# Nanobody mutations against an acyl carrier protein

The target is acyl carrier protein from a Rhodospirillaceae bacterium.

Target sequence: MATGTDHQPSPDTFAALYEVIGGFNKTGTVLTPGTRFSEDLNFDSLVVMEFVAEVEDRFDISVPLNLLPDIATIADFAVALEKIVAEDRR

Starting nanobody: QVQLVESGGGLVQAGGSLRLSCAASGRTSSIRIVGWFRQAPGKERESVAAIMLSNGMLHYADSVKGRFTISRDNSKNTVYLQMNSLKPEDTAVYYCAAKLRGSPRYGSDYDYWGQGTQVTVSS

Computed backbone of the complex, before any changes:
Amino acid sequence: MATGTDHQPSPDTFAALYEVIGGFNKTGTVLTPGTRFSEDLNFDSLVVMEFVAEVEDRFDISVPLNLLPDIATIADFAVALEKIVAEDRR
Amino acid sequence: QVQLVESGGGLVQAGGSLRLSCAASGRTSSIRIVGWFRQAPGKERESVAAIMLSNGMLHYADSVKGRFTISRDNSKNTVYLQMNSLKPEDTAVYYCAAKLRGSPRYGSDYDYWGQGTQVTVSS
Repeated sequence: MATGTDHQPSPDTFAALYEVIGGFNKTGTVLTPGTRFSEDLNFDSLVVMEFVAEVEDRFDISVPLNLLPDIATIADFAVALEKIVAEDRR
Repeated sequence: QVQLVESGGGLVQAGGSLRLSCAASGRTSSIRIVGWFRQAPGKERESVAAIMLSNGMLHYADSVKGRFTISRDNSKNTVYLQMNSLKPEDTAVYYCAAKLRGSPRYGSDYDYWGQGTQVTVSS
């Protein structure tokens, strides 16, 4: 790895996530990397399921169920999402 | 096109059990989520349970947690709702519905609906 290469989520990944989340954002909360799905957006389990399904469609991936308990914020999801996408490309 | 057919409804005494089946046919490989809904006369239709087929994620309404179980067979063409400890309040027409991959509707209605099966729970 060259110095200066990070695995931080790209602006494109955040933009795509914000677009998907916007369809579920009933509270009108301003979306930032630190926005929390449960506490800030009030997602319940059904909304989370539907959100994950839309992400799977958009990125053409499968989101493993065991990753979801560790995800609290949009940034957490973006990191997980880029890892999944990178592994599919190898 | 997807077709959904519910079966397994009927009359049962309070405390009893029923198992509903939702048989899917047509382009079933496109289904992402199968959900069970119910509607009692004069009330709005409500979500009961749902399963995401890609990873097995589950959802249950608070009113049925611990009593109802959603599951699927290995072929993913049939989804079940096991309903235990039934109460008169569970009396409704139960529908299964499917949300497909590529649906353009975020957080929206399901794409295909079954005809419904009546469940009546007597005291």

All structures and binding effects here are computed rather than measured, and may be mistaken.

## Step 1

Predicted annotation for phenylalanine in place of the binder's Asn55, histidine in place of Tyr106 and serine in place of Gly107: strongly affinity-reducing. Asn55, in CDR2, hydrogen-bonds to the backbone of target Val63, while Tyr106, in CDR3, lies against target Gly23, Phe24 and Glu54. The variant cannot be placed reliably. Phenylalanine cannot supply that hydrogen bond, though any of the mutations could be responsible. The starting nanobody remains the working design.

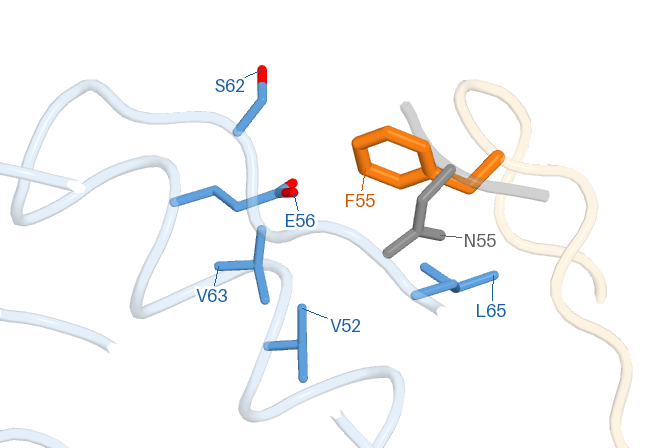
Phenylalanine (orange) in place of Asn55 (gray), with target residues including Glu56, Val63 and Leu65 in blue. Here and below, any dashes link polar atoms that lie close in one sampled model; the discussion ignores those that don't recur across predictions.

## Step 2

With tryptophan in place of Ala50, the predicted affinity is much lower. The alanine methyl rests on target Met49, and no dependable binding mode emerges for the variant. The indole probably needs more room than this spot offers.

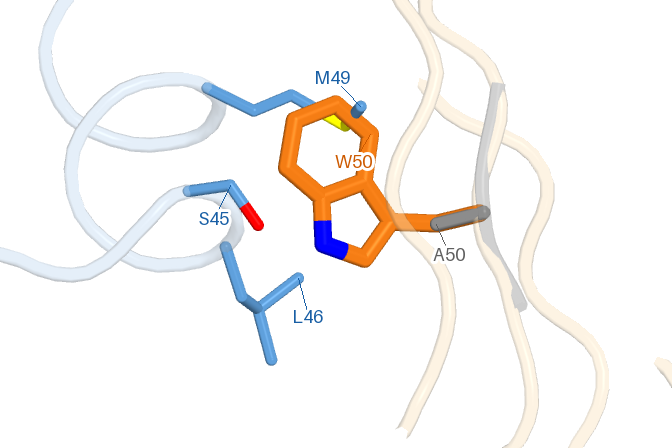
Tryptophan in place of Ala50, overlaid on the earlier pose beside target Ser45, Leu46 and Met49.

## Step 3

For leucine in place of Ser54, methionine in place of Arg101 and threonine in place of Ser103, modelled binding is lower. Leucine gives up the serine's hydrogen bond to target Glu56, a plausible cost. Met101 settles against target Asp57 and binder Tyr110 gains a hydrogen bond to target Glu50, apparently without compensating.

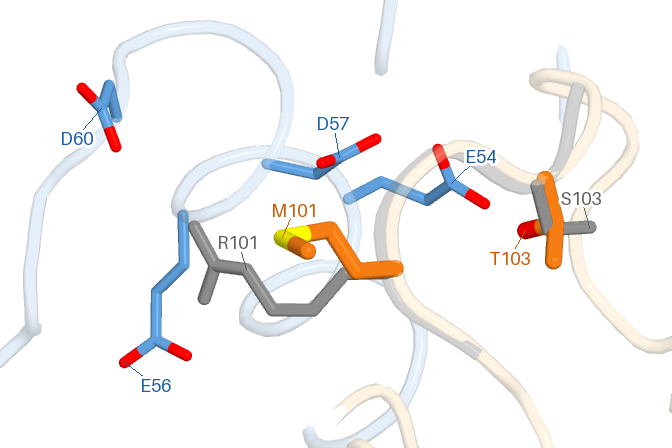
Methionine in place of Arg101 and threonine in place of Ser103, near target Glu54, Glu56 and Asp57.

## Step 4

Predicted annotation for phenylalanine in place of Leu53: affinity-enhancing. Neither side chain touches the target consistently, so direct contacts do not explain the gain. Binder Tyr110 picks up a hydrogen bond to target Glu50, suggesting an indirect effect. Phe53 enters the working design.

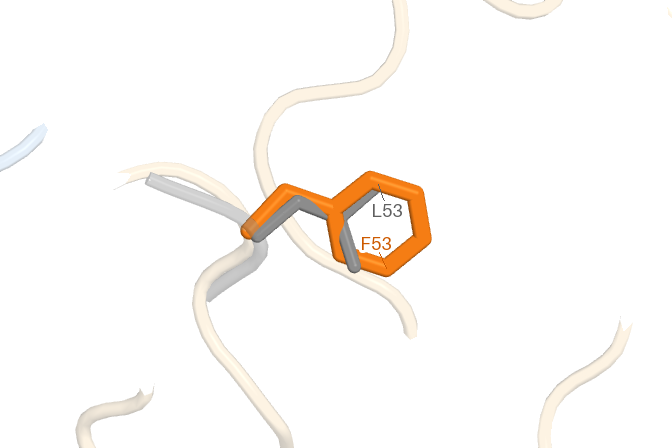
Phenylalanine in place of Leu53, with no target residue near enough to draw.

## Step 5

With glycine in place of Ala50, asparagine in place of Met57 and tryptophan in place of His59, the computed affinity falls sharply. Met57 originally covers a hydrophobic patch of target Val48, Met49, Leu65 and Leu68, and His59 hydrogen-bonds to target Ser45. Now the binder shifts: Asn57 bonds to target Glu56, Trp59 lies over target Met49, Glu50 and Ala53, and Gly50 makes no lasting contact. This looks like a poor exchange for the original fit.

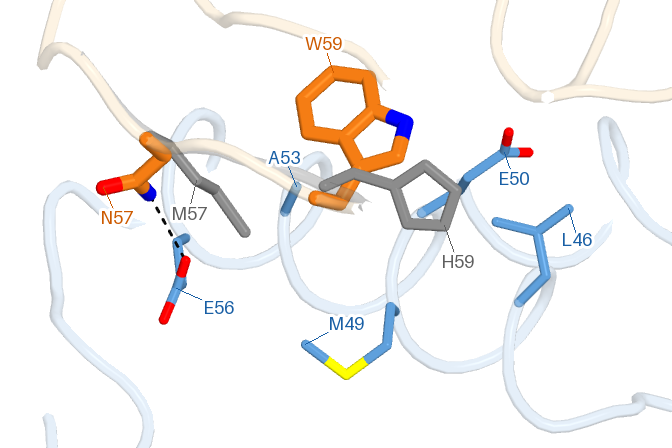
Tryptophan in place of His59 and asparagine in place of Met57, near target Met49 and Glu56, with the old binder overlaid on the new pose.

## Step 6

For aspartate in place of Ile51, phenylalanine in place of Ser54 and glycine in place of Ser108, expected binding is far lower. Ile51 and Ser108 only graze the target, whereas Ser54 hydrogen-bonds to target Glu56. The variant's placement is uncertain. Losing that bond may hurt, as may a charge at position 51, which usually faces a nanobody's core.

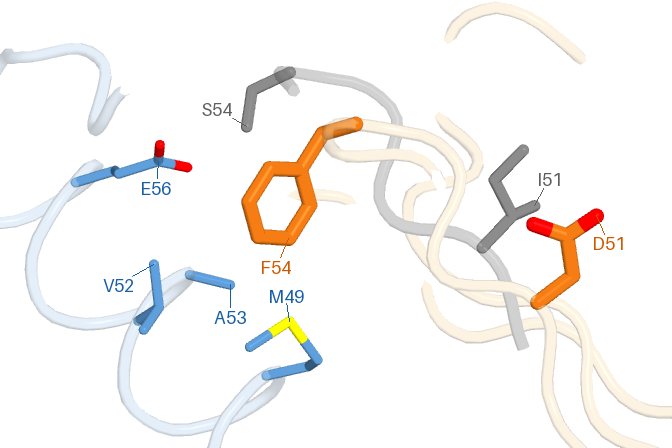
Phenylalanine in place of Ser54 and aspartate in place of Ile51, near target Met49 and Glu56.

## Step 7

Predicted annotation for leucine in place of Met52: affinity-enhancing. Leucine keeps the contacts with target Met49, Val52 and Ala53 but no longer presses on Glu56. A shorter, less flexible side chain may fit this nonpolar patch without crowding the neighbouring acid. Leu52 is carried forward.

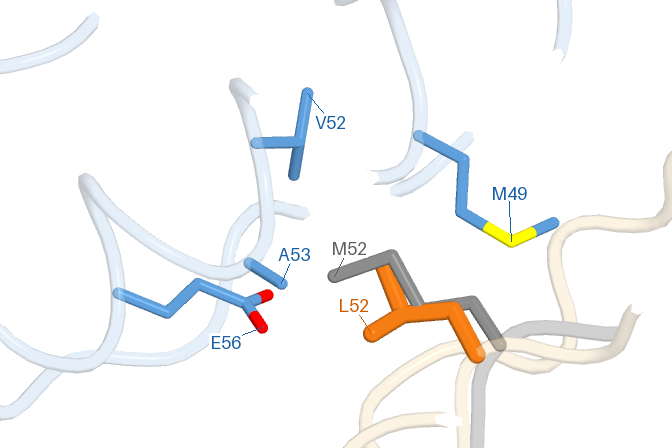
Leucine in place of Met52, with target Met49, Val52, Ala53 and Glu56.

## Step 8

With asparagine in place of Leu52, threonine in place of Gly56 and valine in place of Tyr106, the modelled affinity is much lower. Asn52 gains a hydrogen bond to target Glu56 but lets go of target Val52 and Ala53. Val106 loses the tyrosine's packing, and Thr56 remains marginal. Reduced nonpolar contact is a likely cause.

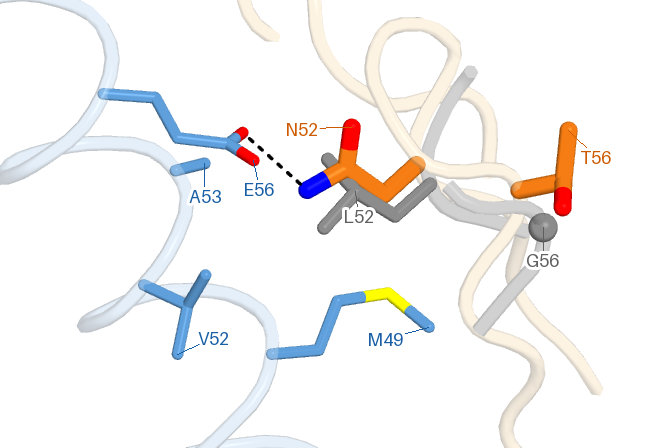
Asparagine in place of Leu52 and threonine in place of Gly56, near target Val52, Ala53 and Glu56.

## Step 9

For aspartate in place of Gly56, tyrosine in place of Gly102 and glutamate in place of Asp109, predicted binding is steady. Position 102 hydrogen-bonds to target Asp57 through its backbone, so tyrosine retains the bond while adding some packing. Neither new acid holds a contact. The working design is unchanged.

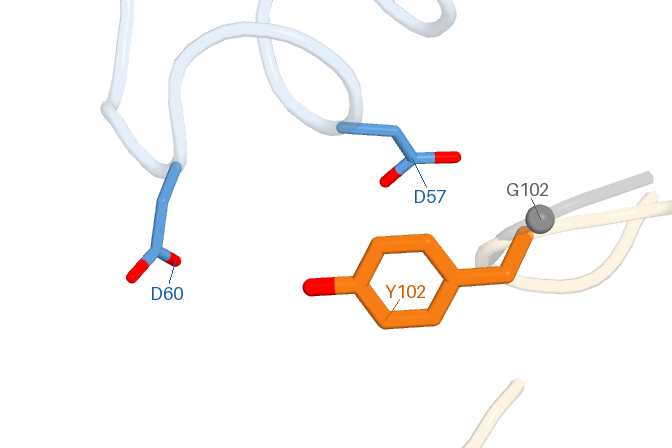
Tyrosine in place of Gly102, beside target Asp57 and Asp60.

## Step 10

Predicted annotation for proline in place of Tyr106: affinity-neutral. Tyrosine sits against target Gly23 and Glu54, and proline against Gly23 and Phe24. The aromatic ring seems dispensable, but proline is not adopted.

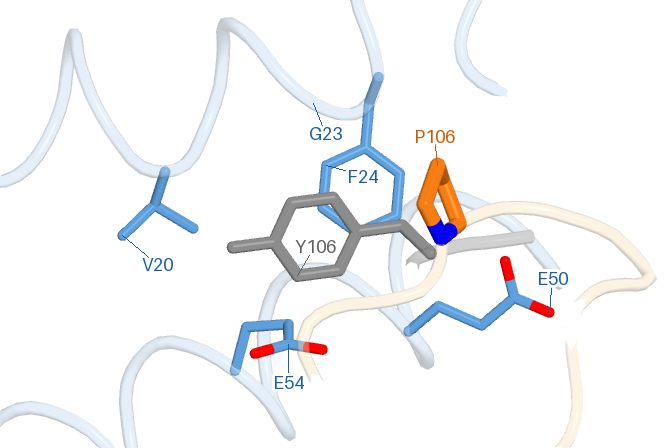
Proline in place of Tyr106, near target Gly23, Phe24 and Glu54.

## Step 11

With serine in place of Ala50, valine in place of Ile51 and lysine in place of Ser103, the computed affinity is about the same. Serine, close to alanine in size, still rests on target Met49. The other two positions have little contact before or after. None of these mutations is kept.

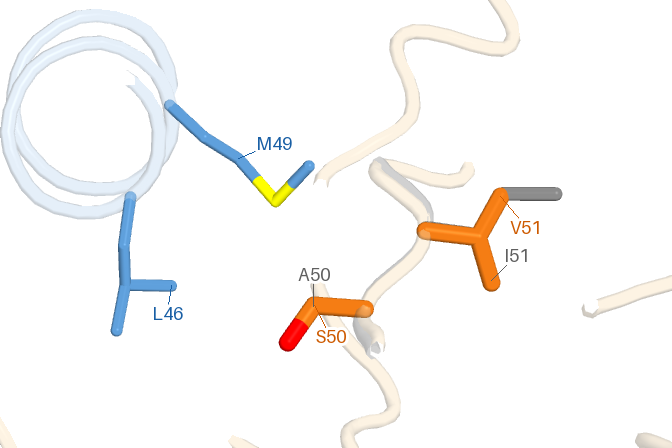
Serine in place of Ala50 and valine in place of Ile51, beside target Leu46 and Met49.

## Step 12

For isoleucine in place of Ala50, leucine in place of Ile51 and threonine in place of Gly107, modelled binding is far lower. Ile50 reaches target Leu46 as well as Met49, but binder Ile33 loses its hold on target Met49 and Glu50. Extra bulk at position 50 may prop the surfaces apart, though this step does not isolate it.

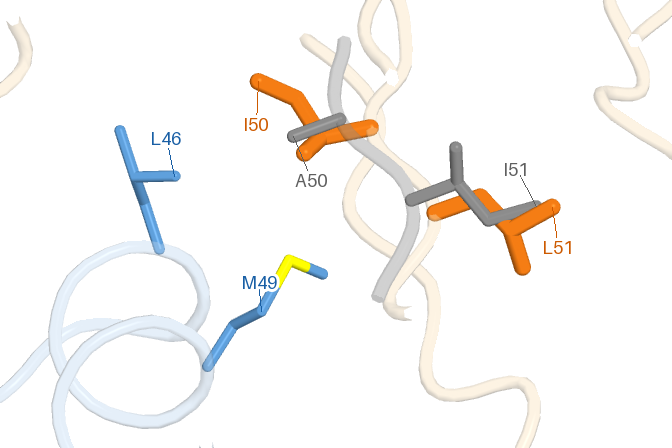
Isoleucine in place of Ala50 and leucine in place of Ile51, beside target Leu46 and Met49.

## Step 13

Predicted annotation for alanine in place of Arg32, lysine in place of Tyr106 and asparagine in place of Gly107: affinity-enhancing. Where Gly107 only skims the surface, Asn107 nestles against target Gly23 and Phe24 and hydrogen-bonds to the Gly23 backbone. Lys106 merely brushes target Glu54. Arg32, salt-bridged to target Glu54 and Asp57 at the start, has already disengaged, and alanine adds no contact. Asn107 is the likeliest contributor, but is not tested alone. All three mutations join the working design.

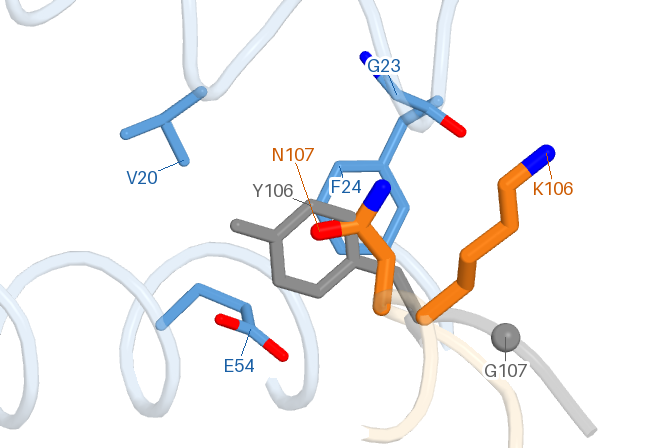
Asparagine in place of Gly107 and lysine in place of Tyr106, near target Gly23, Phe24 and Glu54, with the old binder overlaid on the new pose.

## Step 14

With asparagine in place of Ser108, the expected affinity is essentially unchanged. The serine's hydrogen bond to target Glu50 gives way to a glancing contact with target Phe24, so that bond appears to contribute little. Ser108 stays.

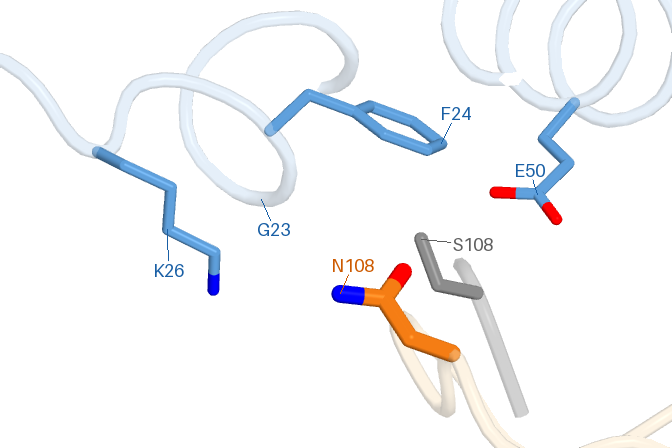
Asparagine in place of Ser108, near target Phe24 and Glu50.

## Step 15

For aspartate in place of Ile33, predicted binding drops steeply. This CDR1 isoleucine lies across target Met49, Glu50 and Ala53, and the variant yields no trustworthy complex. Aspartate probably both removes hydrophobic packing and repels the target's Glu50.

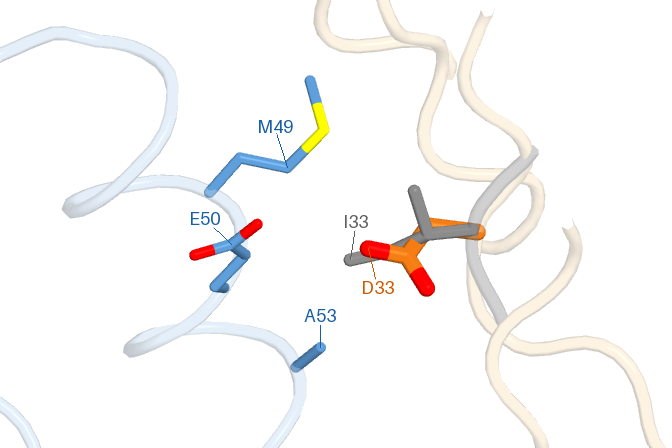
Aspartate in place of Ile33, overlaid on the earlier pose beside target Met49, Glu50 and Ala53.

## Step 16

Predicted annotation for valine in place of Ala50: strongly affinity-reducing. Valine touches target Leu46 in addition to Met49, and binder Arg101 gains a salt bridge to target Asp60, so the contacts alone do not explain the loss. Taken with the tryptophan and isoleucine variants, it suggests a tight size limit.

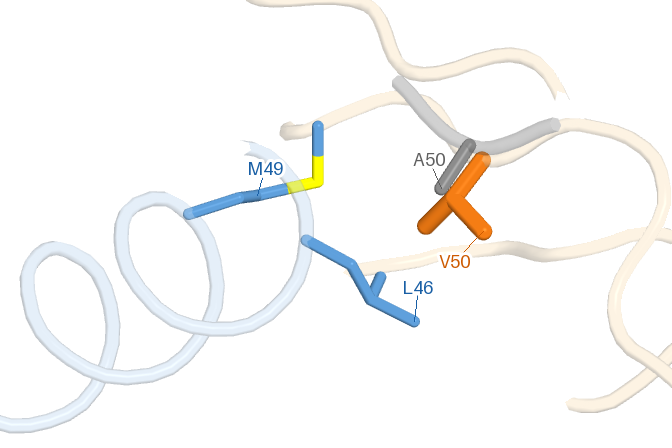
Valine in place of Ala50, beside target Leu46 and Met49.

## Step 17

With serine in place of Leu52, glycine in place of Ser54 and alanine in place of Ser108, the computed affinity is much lower. Ser52 cannot reach target Val52 or Ala53, and the other two mutations remove hydrogen bonds to target Glu56 and Glu50. Binder Asn107 also loses its bond to target Gly23. These losses may well add up.

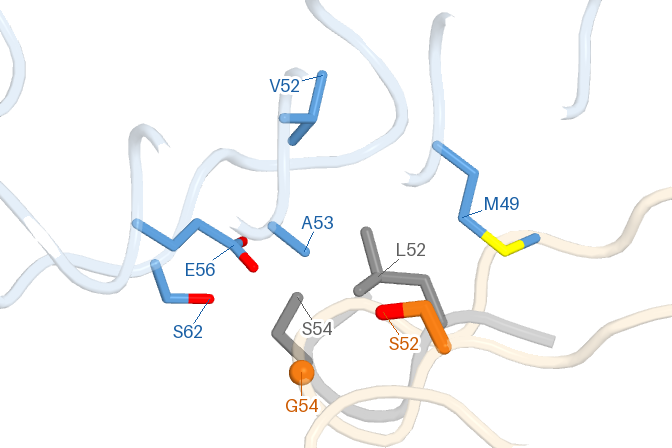
Serine in place of Leu52 and glycine in place of Ser54, near target Val52, Ala53 and Glu56.

## Step 18

For leucine in place of His59, modelled binding is far lower. Histidine fits against target Ser45 and Leu46, hydrogen-bonding to the serine and to the Leu46 backbone. The new side chain can make neither bond, which may be why the variant finds no convincing position on the target.

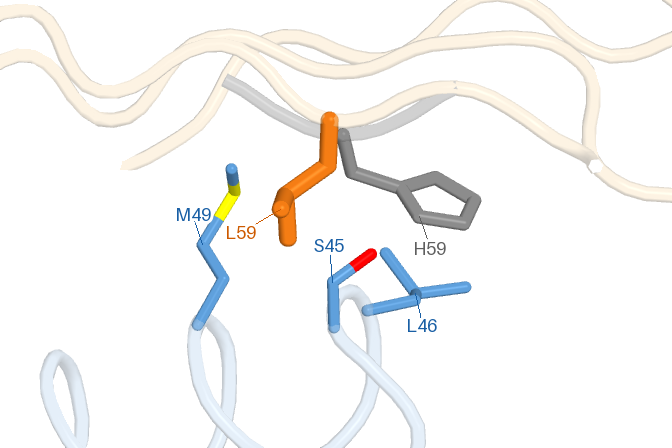
Leucine in place of His59, overlaid on the earlier pose beside target Ser45, Leu46 and Met49.

## Step 19

Predicted annotation for methionine in place of Leu58: affinity-neutral. Both side chains only graze target Met49, consistent with a minor role. The working design keeps leucine.

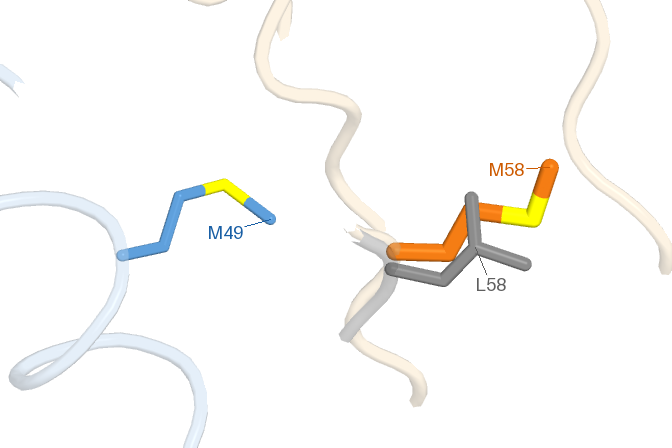
Methionine in place of Leu58, near target Met49.

## The resulting design

The best design comes from step 13 and carries Ala32, Leu52, Phe53, Lys106 and Asn107. It is predicted to bind far better than the starting nanobody, with a confidently modelled interface.

Final sequence: QVQLVESGGGLVQAGGSLRLSCAASGRTSSIAIVGWFRQAPGKERESVAAILFSNGMLHYADSVKGRFTISRDNSKNTVYLQMNSLKPEDTAVYYCAAKLRGSPRKNSDYDYWGQGTQVTVSS

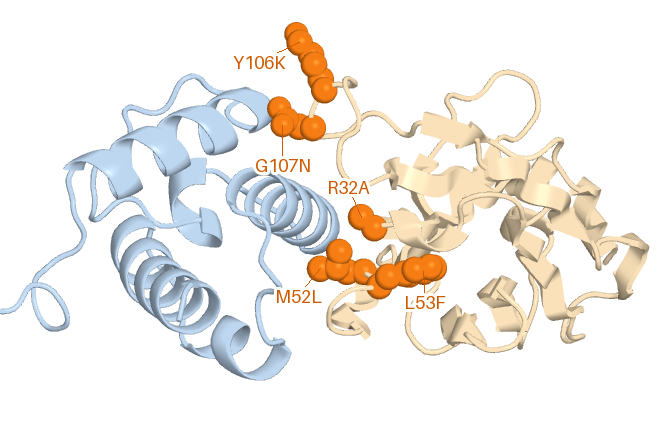
The final complex, with the target pale blue, the binder pale orange and the mutated side chains as orange spheres.

## What the predictions favor

The predictions favor close nonpolar packing around target Met49, Val52 and Ala53. The binder supplies it with Ile33, Leu52, Met57 and a small residue at position 50, where alanine fits and serine appears tolerated. Phenylalanine at binder position 53 helps, apparently indirectly.

Around this core, they favor polar partners: binder His59 for target Ser45 and Leu46, Ser54 for target Glu56, and Asn55 and Asn107 for the backbones of target Val63 and Gly23. Of these, only His59 is tested alone. In the final model, binder Lys99, Tyr110 and the Gly102 backbone also engage target Glu54, Glu50 and Asp57, respectively.

Binder positions 58, 106 and 108 accept some variation. The changes to avoid are valine or larger residues at position 50, an acid at 33, loss of hydrogen bonding at 59 and, on the weaker evidence of combined mutations, small polar residues at 52 or 57 and removal of the Ser54 hydroxyl.